# Fitting an antibody to a sugar phosphotransferase IIA component

How can a binder cover exposed hydrocarbon while satisfying the charges and backbone groups beside it? That is the problem posed by this site on the mannose/fructose/sorbose-specific phosphotransferase system IIA component from Bacillota, where nonpolar helix residues lie among glutamates, lysines and an adjoining loop. All structures and binding outcomes here are computational predictions, and none has been measured.

Target sequence: MINILITTHGELAKGIVNSAKMIIGKFENVEYLVFDETMGISIYEEKLAQILMNVDEERQWLIFTDILGGTPFNTVSKFSFNNDNIAVFYGINLPLLMEAILTKEGKKVQEMAQSLIKTLPDTAGLSTI

Starting antibody Fv: VH: QVQLQQSAAELARPGASVKMSCKASGYFNPFDVMHWIKQRPGQGLEWIGYILFLFGTTEYNQKFRDKTTLTADKSSSTAYMQLSSLTSEDSAVYYCARFIFGPQELDYWGQGTLVTVSA VL: QAVVTQESALTTSPGETVTLTCRSSTGDATDFDYANWVQEKPDHLFTGLIGGNNKRVPGVPARFSGSLIGDKAALTITGAQTEDEAIYFCALIYLLRTVFGGGTKLTVL

The two are predicted to dock like this:
């Protein structure tokens, strides 16, 4: 089972999940964690640990962050280090999240991550119309 | 407006494979979804599966998972369905239908491709 | 696997209002996100009517409306016309996975 966590600076995580619900309807095993400017890194890390405490071979996590090297990315990387049951992306966008939700059933998280990498160039672009 | 043009009728022997097409003409968004639907004579509609053009993402009705392969060419706005290991139970009309996420609707349907499986 | 149930047949008259219904075998409206309604006319002519529970496909006459009523999806034809004689399928959709009802034959006398 793949669980999805979106964690970002500010309300982006909540907003992108809400946008996905609007477009594709209800879905399960998708959570968000906002890192807001009033939150200390210790509190954020504690909340993240509570979400990820159930990680094992049967309960895997695909984590989306906003920017490379930001607090969400750096903190989740502590949990993903030497742990094949967690995969981490940076640069979340709506098409990427939608693809992840639609195709996560029946996969291992590392397999899912390899599939998603192939889609990244098509998730954003300059209109030719 | 969008029109879905399906390939011509197929006559096949048991055990063979057939591959049919569904081409969208007019405005077509790569984020659109193509559904495939089976209708046997005098029977209702059976959902086979879908393909999302943008990524080639597919999902199948469990009944058809080992029978069916969906592919797409987003540059030509064409979806394909291959049926393998044909039996008489596969004799039917097969439809493509477009789904669009905004209004969450199956708006346009192809004219159908008749598949006849006979010895 | 869920079964989607529709009336097998309904009869109405020109100018009358008729409502077709559609539900999942579990009887719970939360088993799907979106209901769609599709019309089949003679010679396998399929046309989308309603998507997203209640949104008319562009070009569909205003007499067609969709709604959710309790645990059911509904298609209402307000002021039926003789050309509305057809088979009407509902499709219940969850994460793009789709289940069609058996279809309702509407006769307009």
């Amino acid at each position: 089972m793949i669980n999805i966590l979106i964690t970002t600076h500010g309300e982006l995580a909540k907003g992108i999940v809400n946008s996905a619900k609007m477009i594709i309807g209800k879905f399960e095993n998708v959570e968000y964690l906002v890192f807001d400017e009033t939150m200390g890194i210790s509190i954020y890390e504690e909340k993240l640990a509570q979400i990820l405490m159930n990680v094992d071979e049967e309960r895997q996590w695909l984590i989306f962050t906003d920017i490379l090297g930001g607090t969400p990315f750096n903190t989740v990387s502590k949990f993903s280090f030497n742990n094949d049951n967690i995969a981490v992306f940076y640069g979340i966008n709506l098409p990427l999240l939608m693809e992840a939700i639609l195709t996560k059933e029946g996969k291992k998280v590392q397999e899912m991550a390899q599939s998603l990498i192939k889609t990244l160039p098509d998730t954003a672009g300059l209109s030719t119309i | 407006q969008v029109q879905l043009q399906q390939s011509a009728a197929e006559l096949a022997r048991p055990g063979a494979s057939v591959k049919m097409s569904c081409k969208a003409s007019g405005y077509f968004n790569p984020f659109d979804v193509m559904h495939w639907i089976k209708q046997r004579p005098g029977q209702g509609l059976e959902w086979i599966g879908y393909i999302l053009f943008l990524f080639g993402t597919t999902e199948y009705n469990q009944k058809f998972r080992d029978k069916t392969t969906l592919t797409a060419d987003k540059s030509s706005s064409t979806a394909y369905m291959q049926l393998s290991s044909l039996t008489s139970e596969d004799s039917a009309v097969y439809y493509c239908a477009r789904f669009i996420f905004g209004p969450q609707e199956l708006d346009y349907w192809g004219q159908g491709t008749l598949v006849t499986v006979s010895a | 696997q869920a079964v989607v149930t529709q009336e097998s047949a309904l009869t109405t008259s020109p100018g009358e209002t008729v409502t077709l219904t559609c539900r999942s075998s579990t009887g719970d409206a939360t088993d799907f996100d979106y209901a769609n309604w599709v019309q089949e006319k003679p010679d396998h002519l399929f046309t989308g009517l309603i998507g997203g529970n209640n949104k008319r496909v562009p070009g569909v006459p205003a007499r067609f409306s969709g709604s959710l009523i309790g645990d059911k999806a509904a298609l209402t034809i307000t002021g039926a016309q003789t050309e509305d004689e057809a088979i009407y399928f509902c499709a219940l959709i969850y994460l793009l996975r789709t289940v069609f009802g058996g279809g309702t034959k509407l006769t307009v006398l």

Binder residues are marked HC (heavy chain) or LC (light chain), and unmarked residues belong to the target. Numbering is sequential along each chain. Every variant is made from and compared with the reference, the best design so far.

## Variant 1

Q: What follows from HC Thr57Ile in CDR-H2 with LC Tyr94Phe in CDR-L3?

A: The pair is expected to reduce affinity. In the reference, HC Thr57 hydrogen-bonds to Glu99 and rests against Thr103, while LC Tyr94 grazes Lys26 and Phe27. Both mutations remove a hydroxyl, and no reliable pose emerges. Leaving Glu99 without its partner is a plausible cause, though neither mutation is isolated.

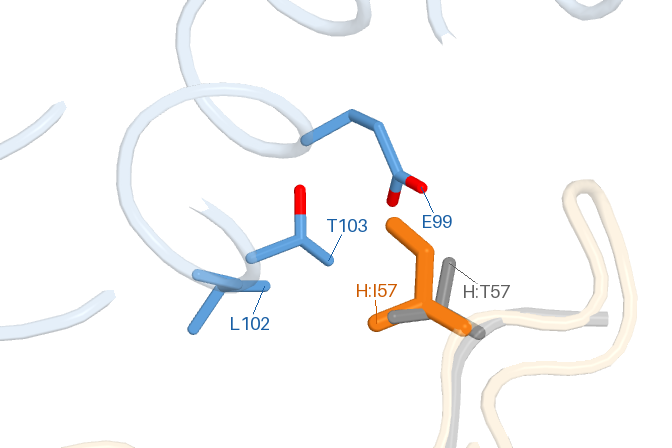
HC Thr57Ile, laid onto the earlier pose near Glu99, Leu102 and Thr103, with the old side chain gray, the new one orange and target residues blue. Throughout, dashed lines are the polar contacts of just the one model drawn; the description keeps to bonds found in a majority of the models.

## Variant 2

Q: How do HC Leu54Gly and HC Phe55Ser, neighbors in CDR-H2, fare?

A: They are expected to reduce affinity. HC Leu54 only brushes Asp122, but HC Phe55 covers Glu99, Thr119, Asp122 and Thr123. The variant cannot be placed confidently, perhaps because glycine and serine leave too little surface for packing.

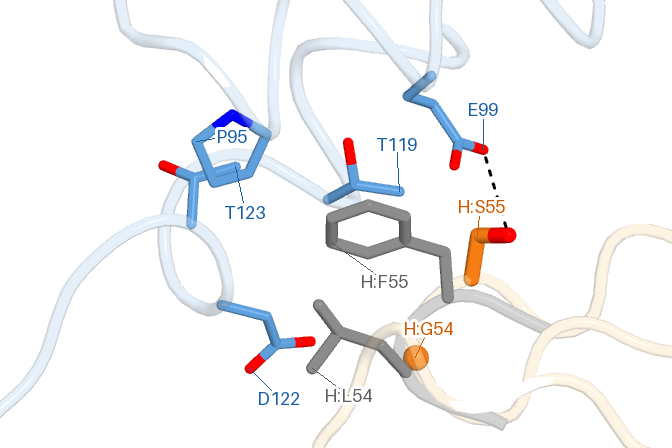
HC Leu54Gly and HC Phe55Ser near Glu99, Thr119, Asp122 and Thr123.

## Variant 3

Q: What does HC Phe55Leu do alone?

A: It is expected to enhance affinity greatly and becomes the reference. Leucine keeps the contacts with Glu99, Asp122 and Thr123 and trades Thr119 for Pro95. Elsewhere, HC Glu59 gains a salt bridge to Lys107, while HC Lys74 loses one to Asp122. A smaller, still nonpolar side chain may let the loop settle more comfortably against the helices.

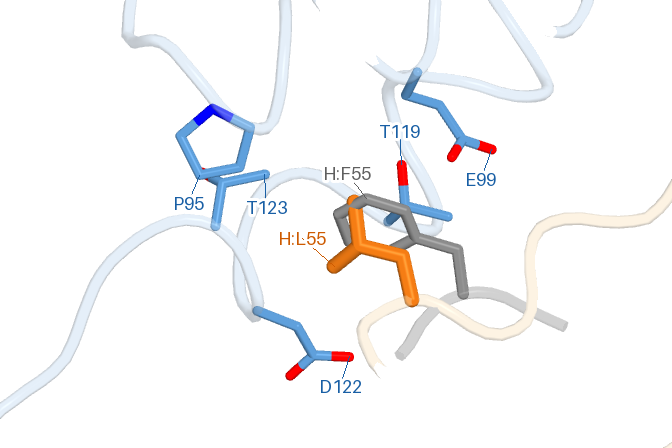
HC Phe55Leu with Pro95, Glu99, Thr119, Asp122 and Thr123.

## Variant 4

Q: What happens when HC Phe101Glu in CDR-H3 accompanies LC Leu95Ile in CDR-L3?

A: A large reduction in affinity is expected. HC Phe101 lies on Ile23 and Ile24, and LC Leu95 meets Ile24, Phe27 and Ile101. With both replaced, the pose is uncertain. Pressing a carboxylate against isoleucines is probably costly, although the altered branching at LC position 95 could contribute.

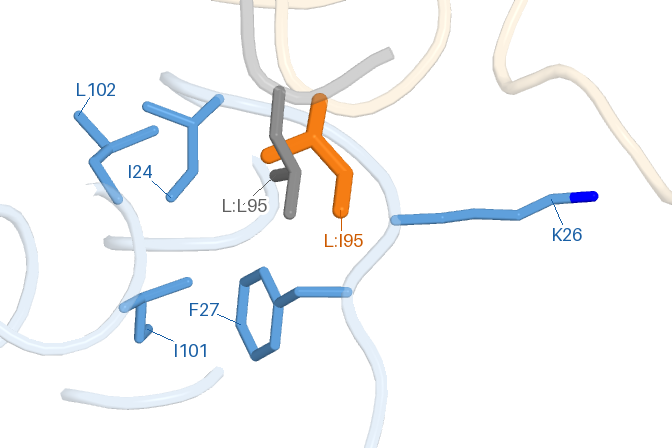
LC Leu95Ile with Ile24, Phe27, Ile101 and Leu102.

## Variant 5

Q: What is the effect of LC Tyr94Leu with LC Leu95Phe?

A: These mutations are expected to reduce affinity sharply, and no dependable pose results. LC Tyr94 only skims Lys26, Phe27 and Glu28, whereas LC Leu95 sits among nonpolar side chains. A phenyl ring may crowd that space, but the loss of tyrosine could matter too.

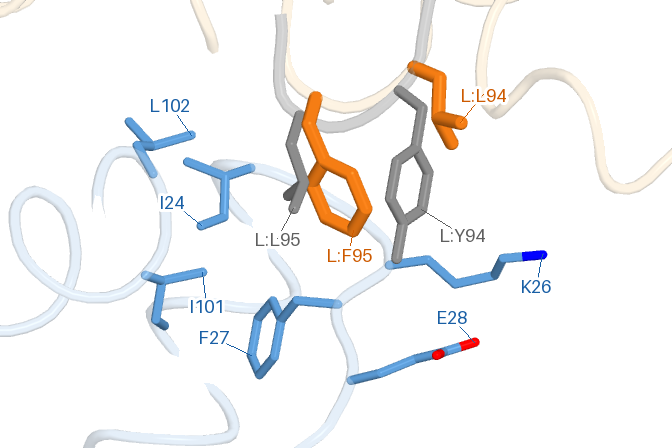
LC Tyr94Leu and LC Leu95Phe near Ile24, Phe27, Glu28 and Ile101.

## Variant 6

Q: How does CDR-L1 respond to LC Phe32Arg and LC Tyr34Glu?

A: Enhanced affinity is expected, and both are carried into the new reference. LC Arg32 lightly reaches Lys26 and Glu28, where phenylalanine had no steady contact, while LC Glu34 gives up tyrosine's packing on Gly25.

Nearby, LC Tyr94 now packs against Phe27 and hydrogen-bonds to the Glu28 backbone, and the backbone of LC Asp31 bonds to Lys26 as LC Asp33 lets go. Arginine suits an acidic neighbor, but the gain may come from this wider rearrangement and belongs to the pair.

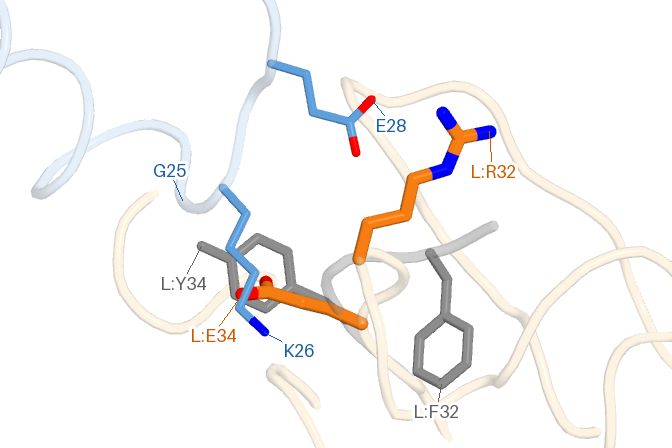
LC Phe32Arg and LC Tyr34Glu near Gly25, Lys26 and Glu28, with the old binder laid onto the new pose.

## Variant 7

Q: What comes of HC Thr57Phe and HC Glu59Arg in CDR-H2?

A: Affinity is expected to fall steeply. HC Phe57 packs against Glu99, Leu102 and Thr103 but cannot replace threonine's hydrogen bond. HC Arg59 forfeits the Lys107 salt bridge and makes only glancing contacts, and LC Tyr94 loses its hold on Phe27 and Glu28. Added packing apparently cannot repay the lost polar pairings.

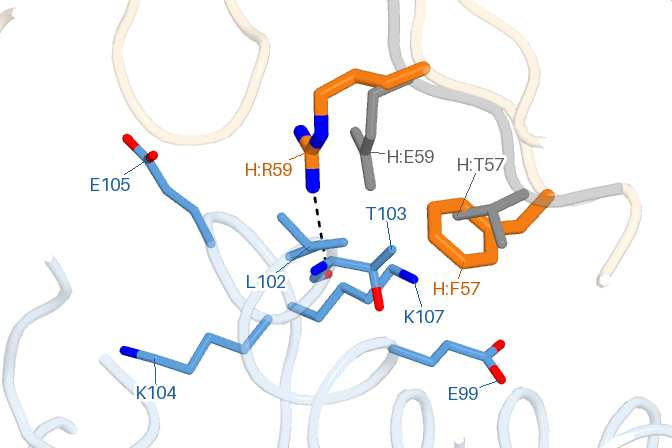
HC Thr57Phe and HC Glu59Arg with Glu99, Leu102, Thr103 and Lys107.

## Variant 8

Q: What does HC Phe101Asn do to the design?

A: It is expected to reduce affinity. The ring covers Ile23 and Ile24, whereas asparagine only grazes Ile23. HC Gln104 also loses its hydrogen bond to the Ile23 backbone, and HC Glu59 its salt bridge. A short polar side chain seems a poor cover for this hydrophobic patch.

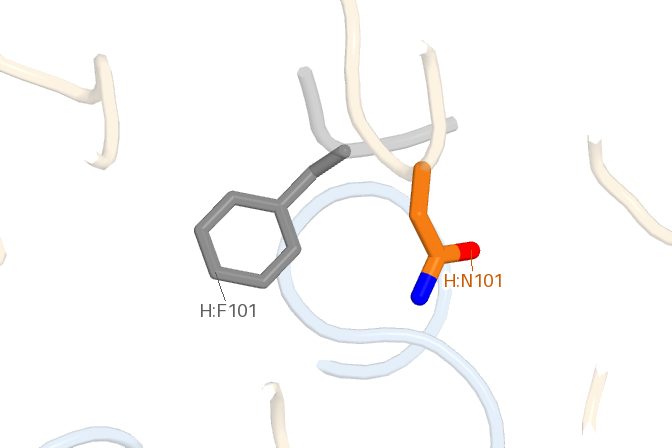
HC Phe101Asn, with the old binder laid onto the new pose.

## Variant 9

Q: How does HC Phe31Leu in CDR-H1 work with LC Leu95Val?

A: Together they are expected to enhance affinity, and both enter the reference. HC Leu31 merely brushes Met98, where phenylalanine packed on Ile23 and Met98. LC Val95 keeps Phe27 but leaves Ile101, and HC Leu55 draws away from Glu99 and Thr123. These losses do not explain the gain. Smaller side chains might relieve crowding, but neither mutation is tested alone.

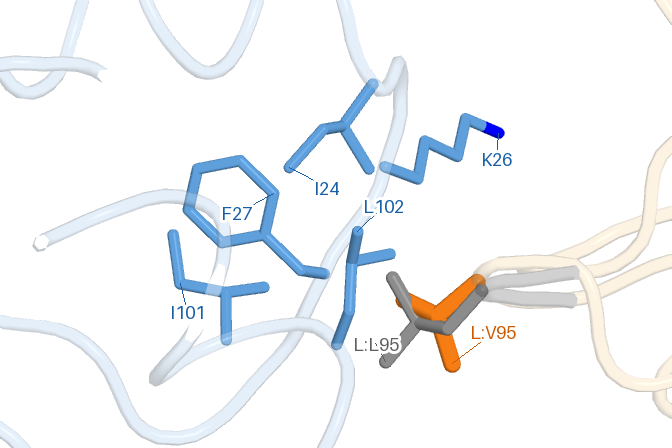
LC Leu95Val with Ile24, Phe27, Ile101 and Leu102.

## Variant 10

Q: What results from LC Thr30Gly in CDR-L1?

A: Reduced affinity is expected. Threonine has no steady target contact in the reference, and glycine adds a backbone hydrogen bond to Lys26. However, HC Glu59 loses Thr103 and Lys107, and HC Phe101 loses Ile23. A more flexible loop may shift the whole binder at a net cost.

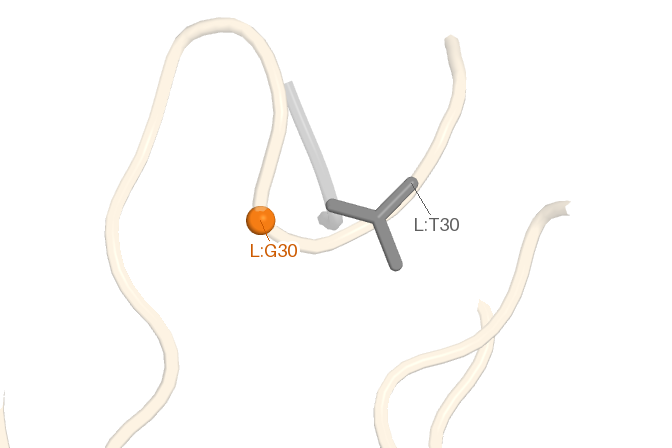
Close-up of LC Thr30Gly.

## Variant 11

Q: Does LC Asp31Glu in CDR-L1 alter the prediction?

A: Affinity is expected to stay about the same, so the reference stands. The backbone hydrogen bond to Lys26 gives way to a light touch. That bond appears dispensable, at least when the negative charge is kept.

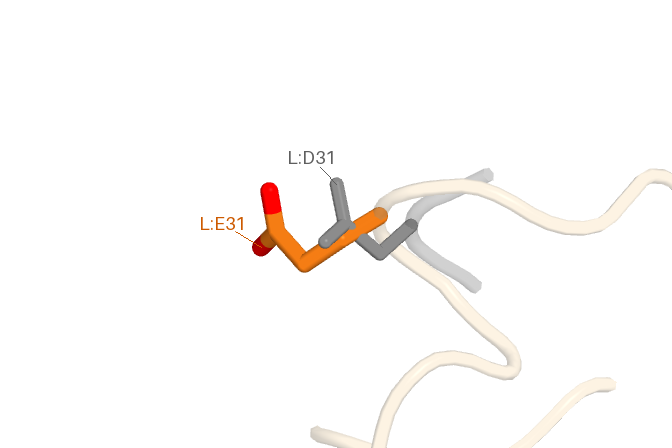
Close-up of LC Asp31Glu.

## Variant 12

Q: What do HC Phe101Met and HC Gln104Phe do in CDR-H3?

A: They are expected to leave affinity essentially unchanged and are not kept. HC Met101 holds Ile23 but loses Ile24. HC Phe104 exchanges glutamine's hydrogen bond to the Ile23 backbone for packing on Ile23, Ile24 and Gly25. The patch stays covered, which may explain the even result.

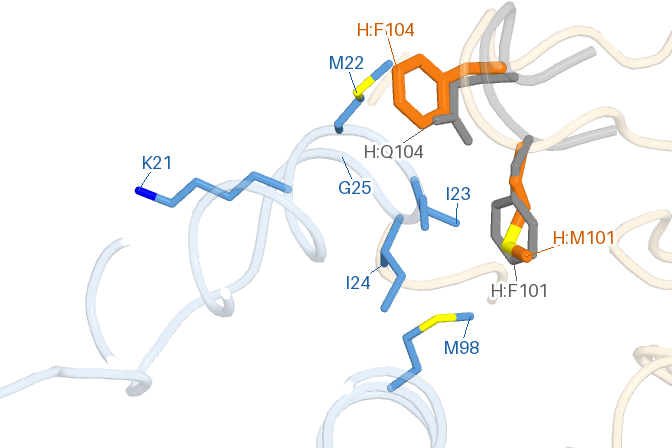
HC Phe101Met and HC Gln104Phe with Ile23, Ile24, Gly25 and Met98.

## Variant 13

Q: And when HC Phe101Met is paired with LC Thr30Gly?

A: This combination is expected to reduce affinity greatly. HC Met101 only skims Ile24, and although LC Gly30 again bonds to Lys26, the HC Glu59 salt bridge and HC Gln104 hydrogen bond disappear. The drop exceeds that for glycine alone, suggesting that methionine covers the patch poorly without a neighboring ring.

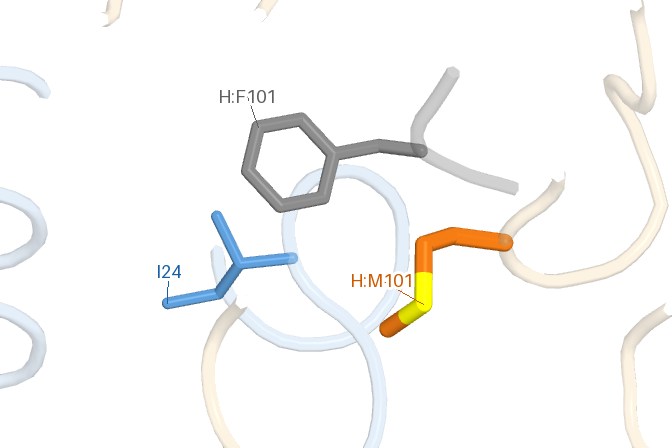
HC Phe101Met near Ile24, with the old binder laid onto the new pose.

## Variant 14

Q: What is predicted for HC Thr57Arg with LC Val95Trp?

A: The expected reduction in affinity is large, and no trustworthy pose is found. The reference pairs HC Thr57 with Glu99 and LC Val95 with Phe27. Arginine could in principle bind glutamate, but both replacements are much bulkier, and either may obstruct the fit.

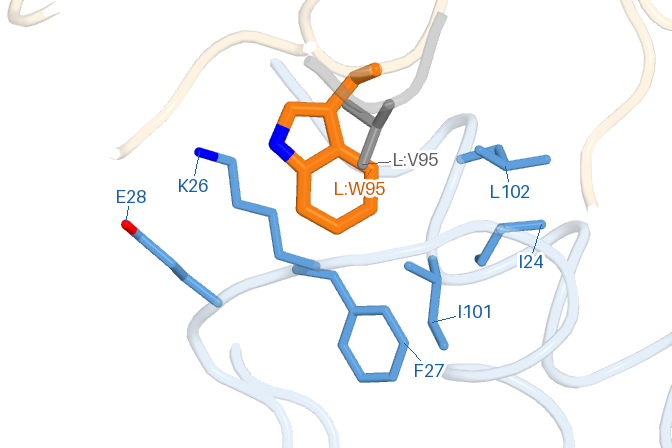
LC Val95Trp with Ile24, Phe27, Ile101 and Leu102.

## Variant 15

Q: How does HC Pro103Glu in CDR-H3 compare?

A: Little change in affinity is expected, and proline stays. Neither side chain steadily touches the target, which may be why a charge is tolerated. HC Phe101 gains Met98 and Leu102, and HC Gly102 forms a backbone hydrogen bond with Ile23, without a net benefit.

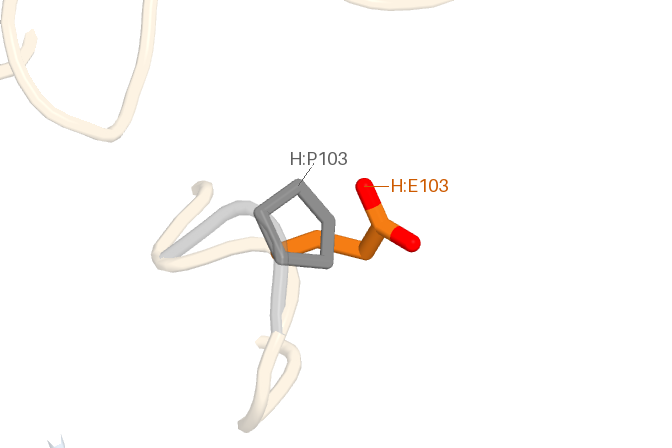
Close-up of HC Pro103Glu.

## Variant 16

Q: What does HC Gln104Phe do by itself?

A: Expected affinity holds roughly level, and glutamine remains. Packing on Ile24 and Gly25 replaces the hydrogen bond to the Ile23 backbone, so the two interactions seem similarly useful here.

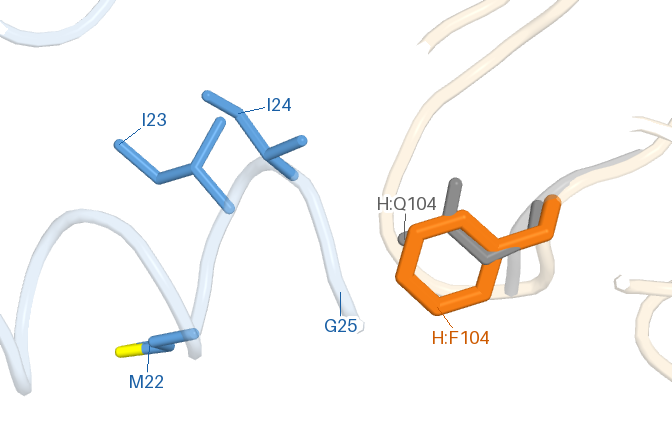
HC Gln104Phe with Met22, Ile23, Ile24 and Gly25.

## Variant 17

Q: What follows from HC Glu59Asp in CDR-H2?

A: The mutation is expected to reduce affinity. Glutamate packs on Thr103 and pairs with Lys107, whereas aspartate makes no steady contact. CDR-H3 also loses its Ile24 packing and Ile23 hydrogen bond, despite some new packing by other loops. With the charge unchanged, the missing methylene probably leaves the carboxylate short of the lysine.

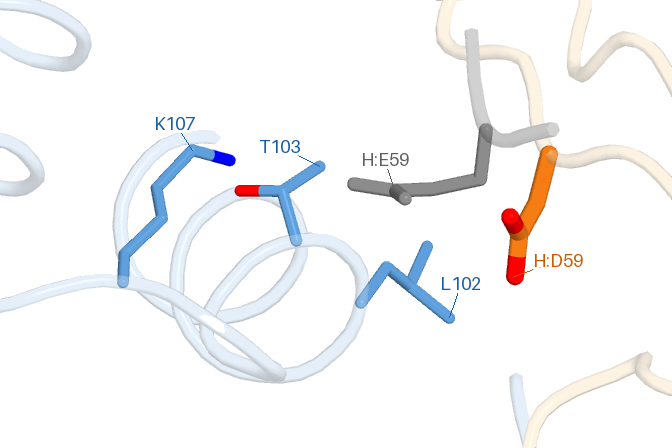
HC Glu59Asp with Leu102, Thr103 and Lys107.

## What the predictions favor

The best design is variant 9, carrying HC Phe31Leu, HC Phe55Leu, LC Phe32Arg, LC Tyr34Glu and LC Leu95Val. Its interface is confidently modelled, and it is expected to bind far more strongly than the starting antibody.

Final sequence: VH: QVQLQQSAAELARPGASVKMSCKASGYFNPLDVMHWIKQRPGQGLEWIGYILFLLGTTEYNQKFRDKTTLTADKSSSTAYMQLSSLTSEDSAVYYCARFIFGPQELDYWGQGTLVTVSA VL: QAVVTQESALTTSPGETVTLTCRSSTGDATDRDEANWVQEKPDHLFTGLIGGNNKRVPGVPARFSGSLIGDKAALTITGAQTEDEAIYFCALIYVLRTVFGGGTKLTVL

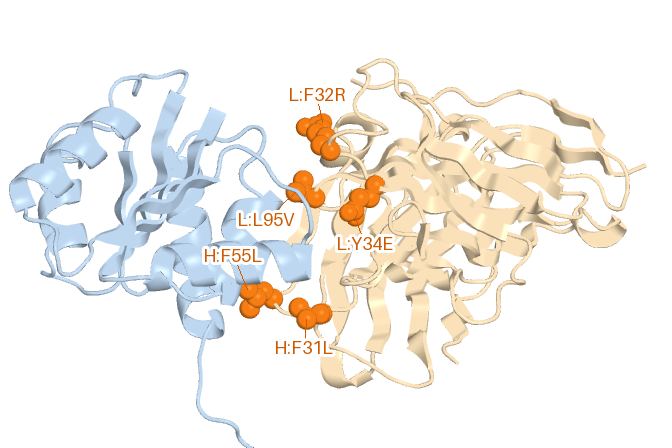
The whole final complex, with the target pale blue, the binder pale orange and side chains that differ from the start as orange spheres.

The predictions favor nonpolar cover for the hydrophobic residues: HC Phe101 on Ile23 and Ile24, a compact LC Val95 on Phe27, and LC Leu96, never varied, on Leu102. At HC position 55, beside Asp122, leucine is clearly preferred to phenylalanine.

Around that core they favor polar partners of suitable length: HC Thr57 for Glu99 and HC Glu59 for Lys107. Glu28 forms a salt bridge with LC Arg32 in the final model and offers its backbone to LC Tyr94. HC position 104 accepts either a hydrogen bond donor or a ring.

The changes to avoid are polar residues at HC position 101, a shorter acid at HC position 59 and glycine at LC position 30. Aromatics at LC position 95, replacement of HC Thr57 or LC Tyr94, and very small residues at HC positions 54 and 55 also look unfavorable, though these appear only in paired mutations.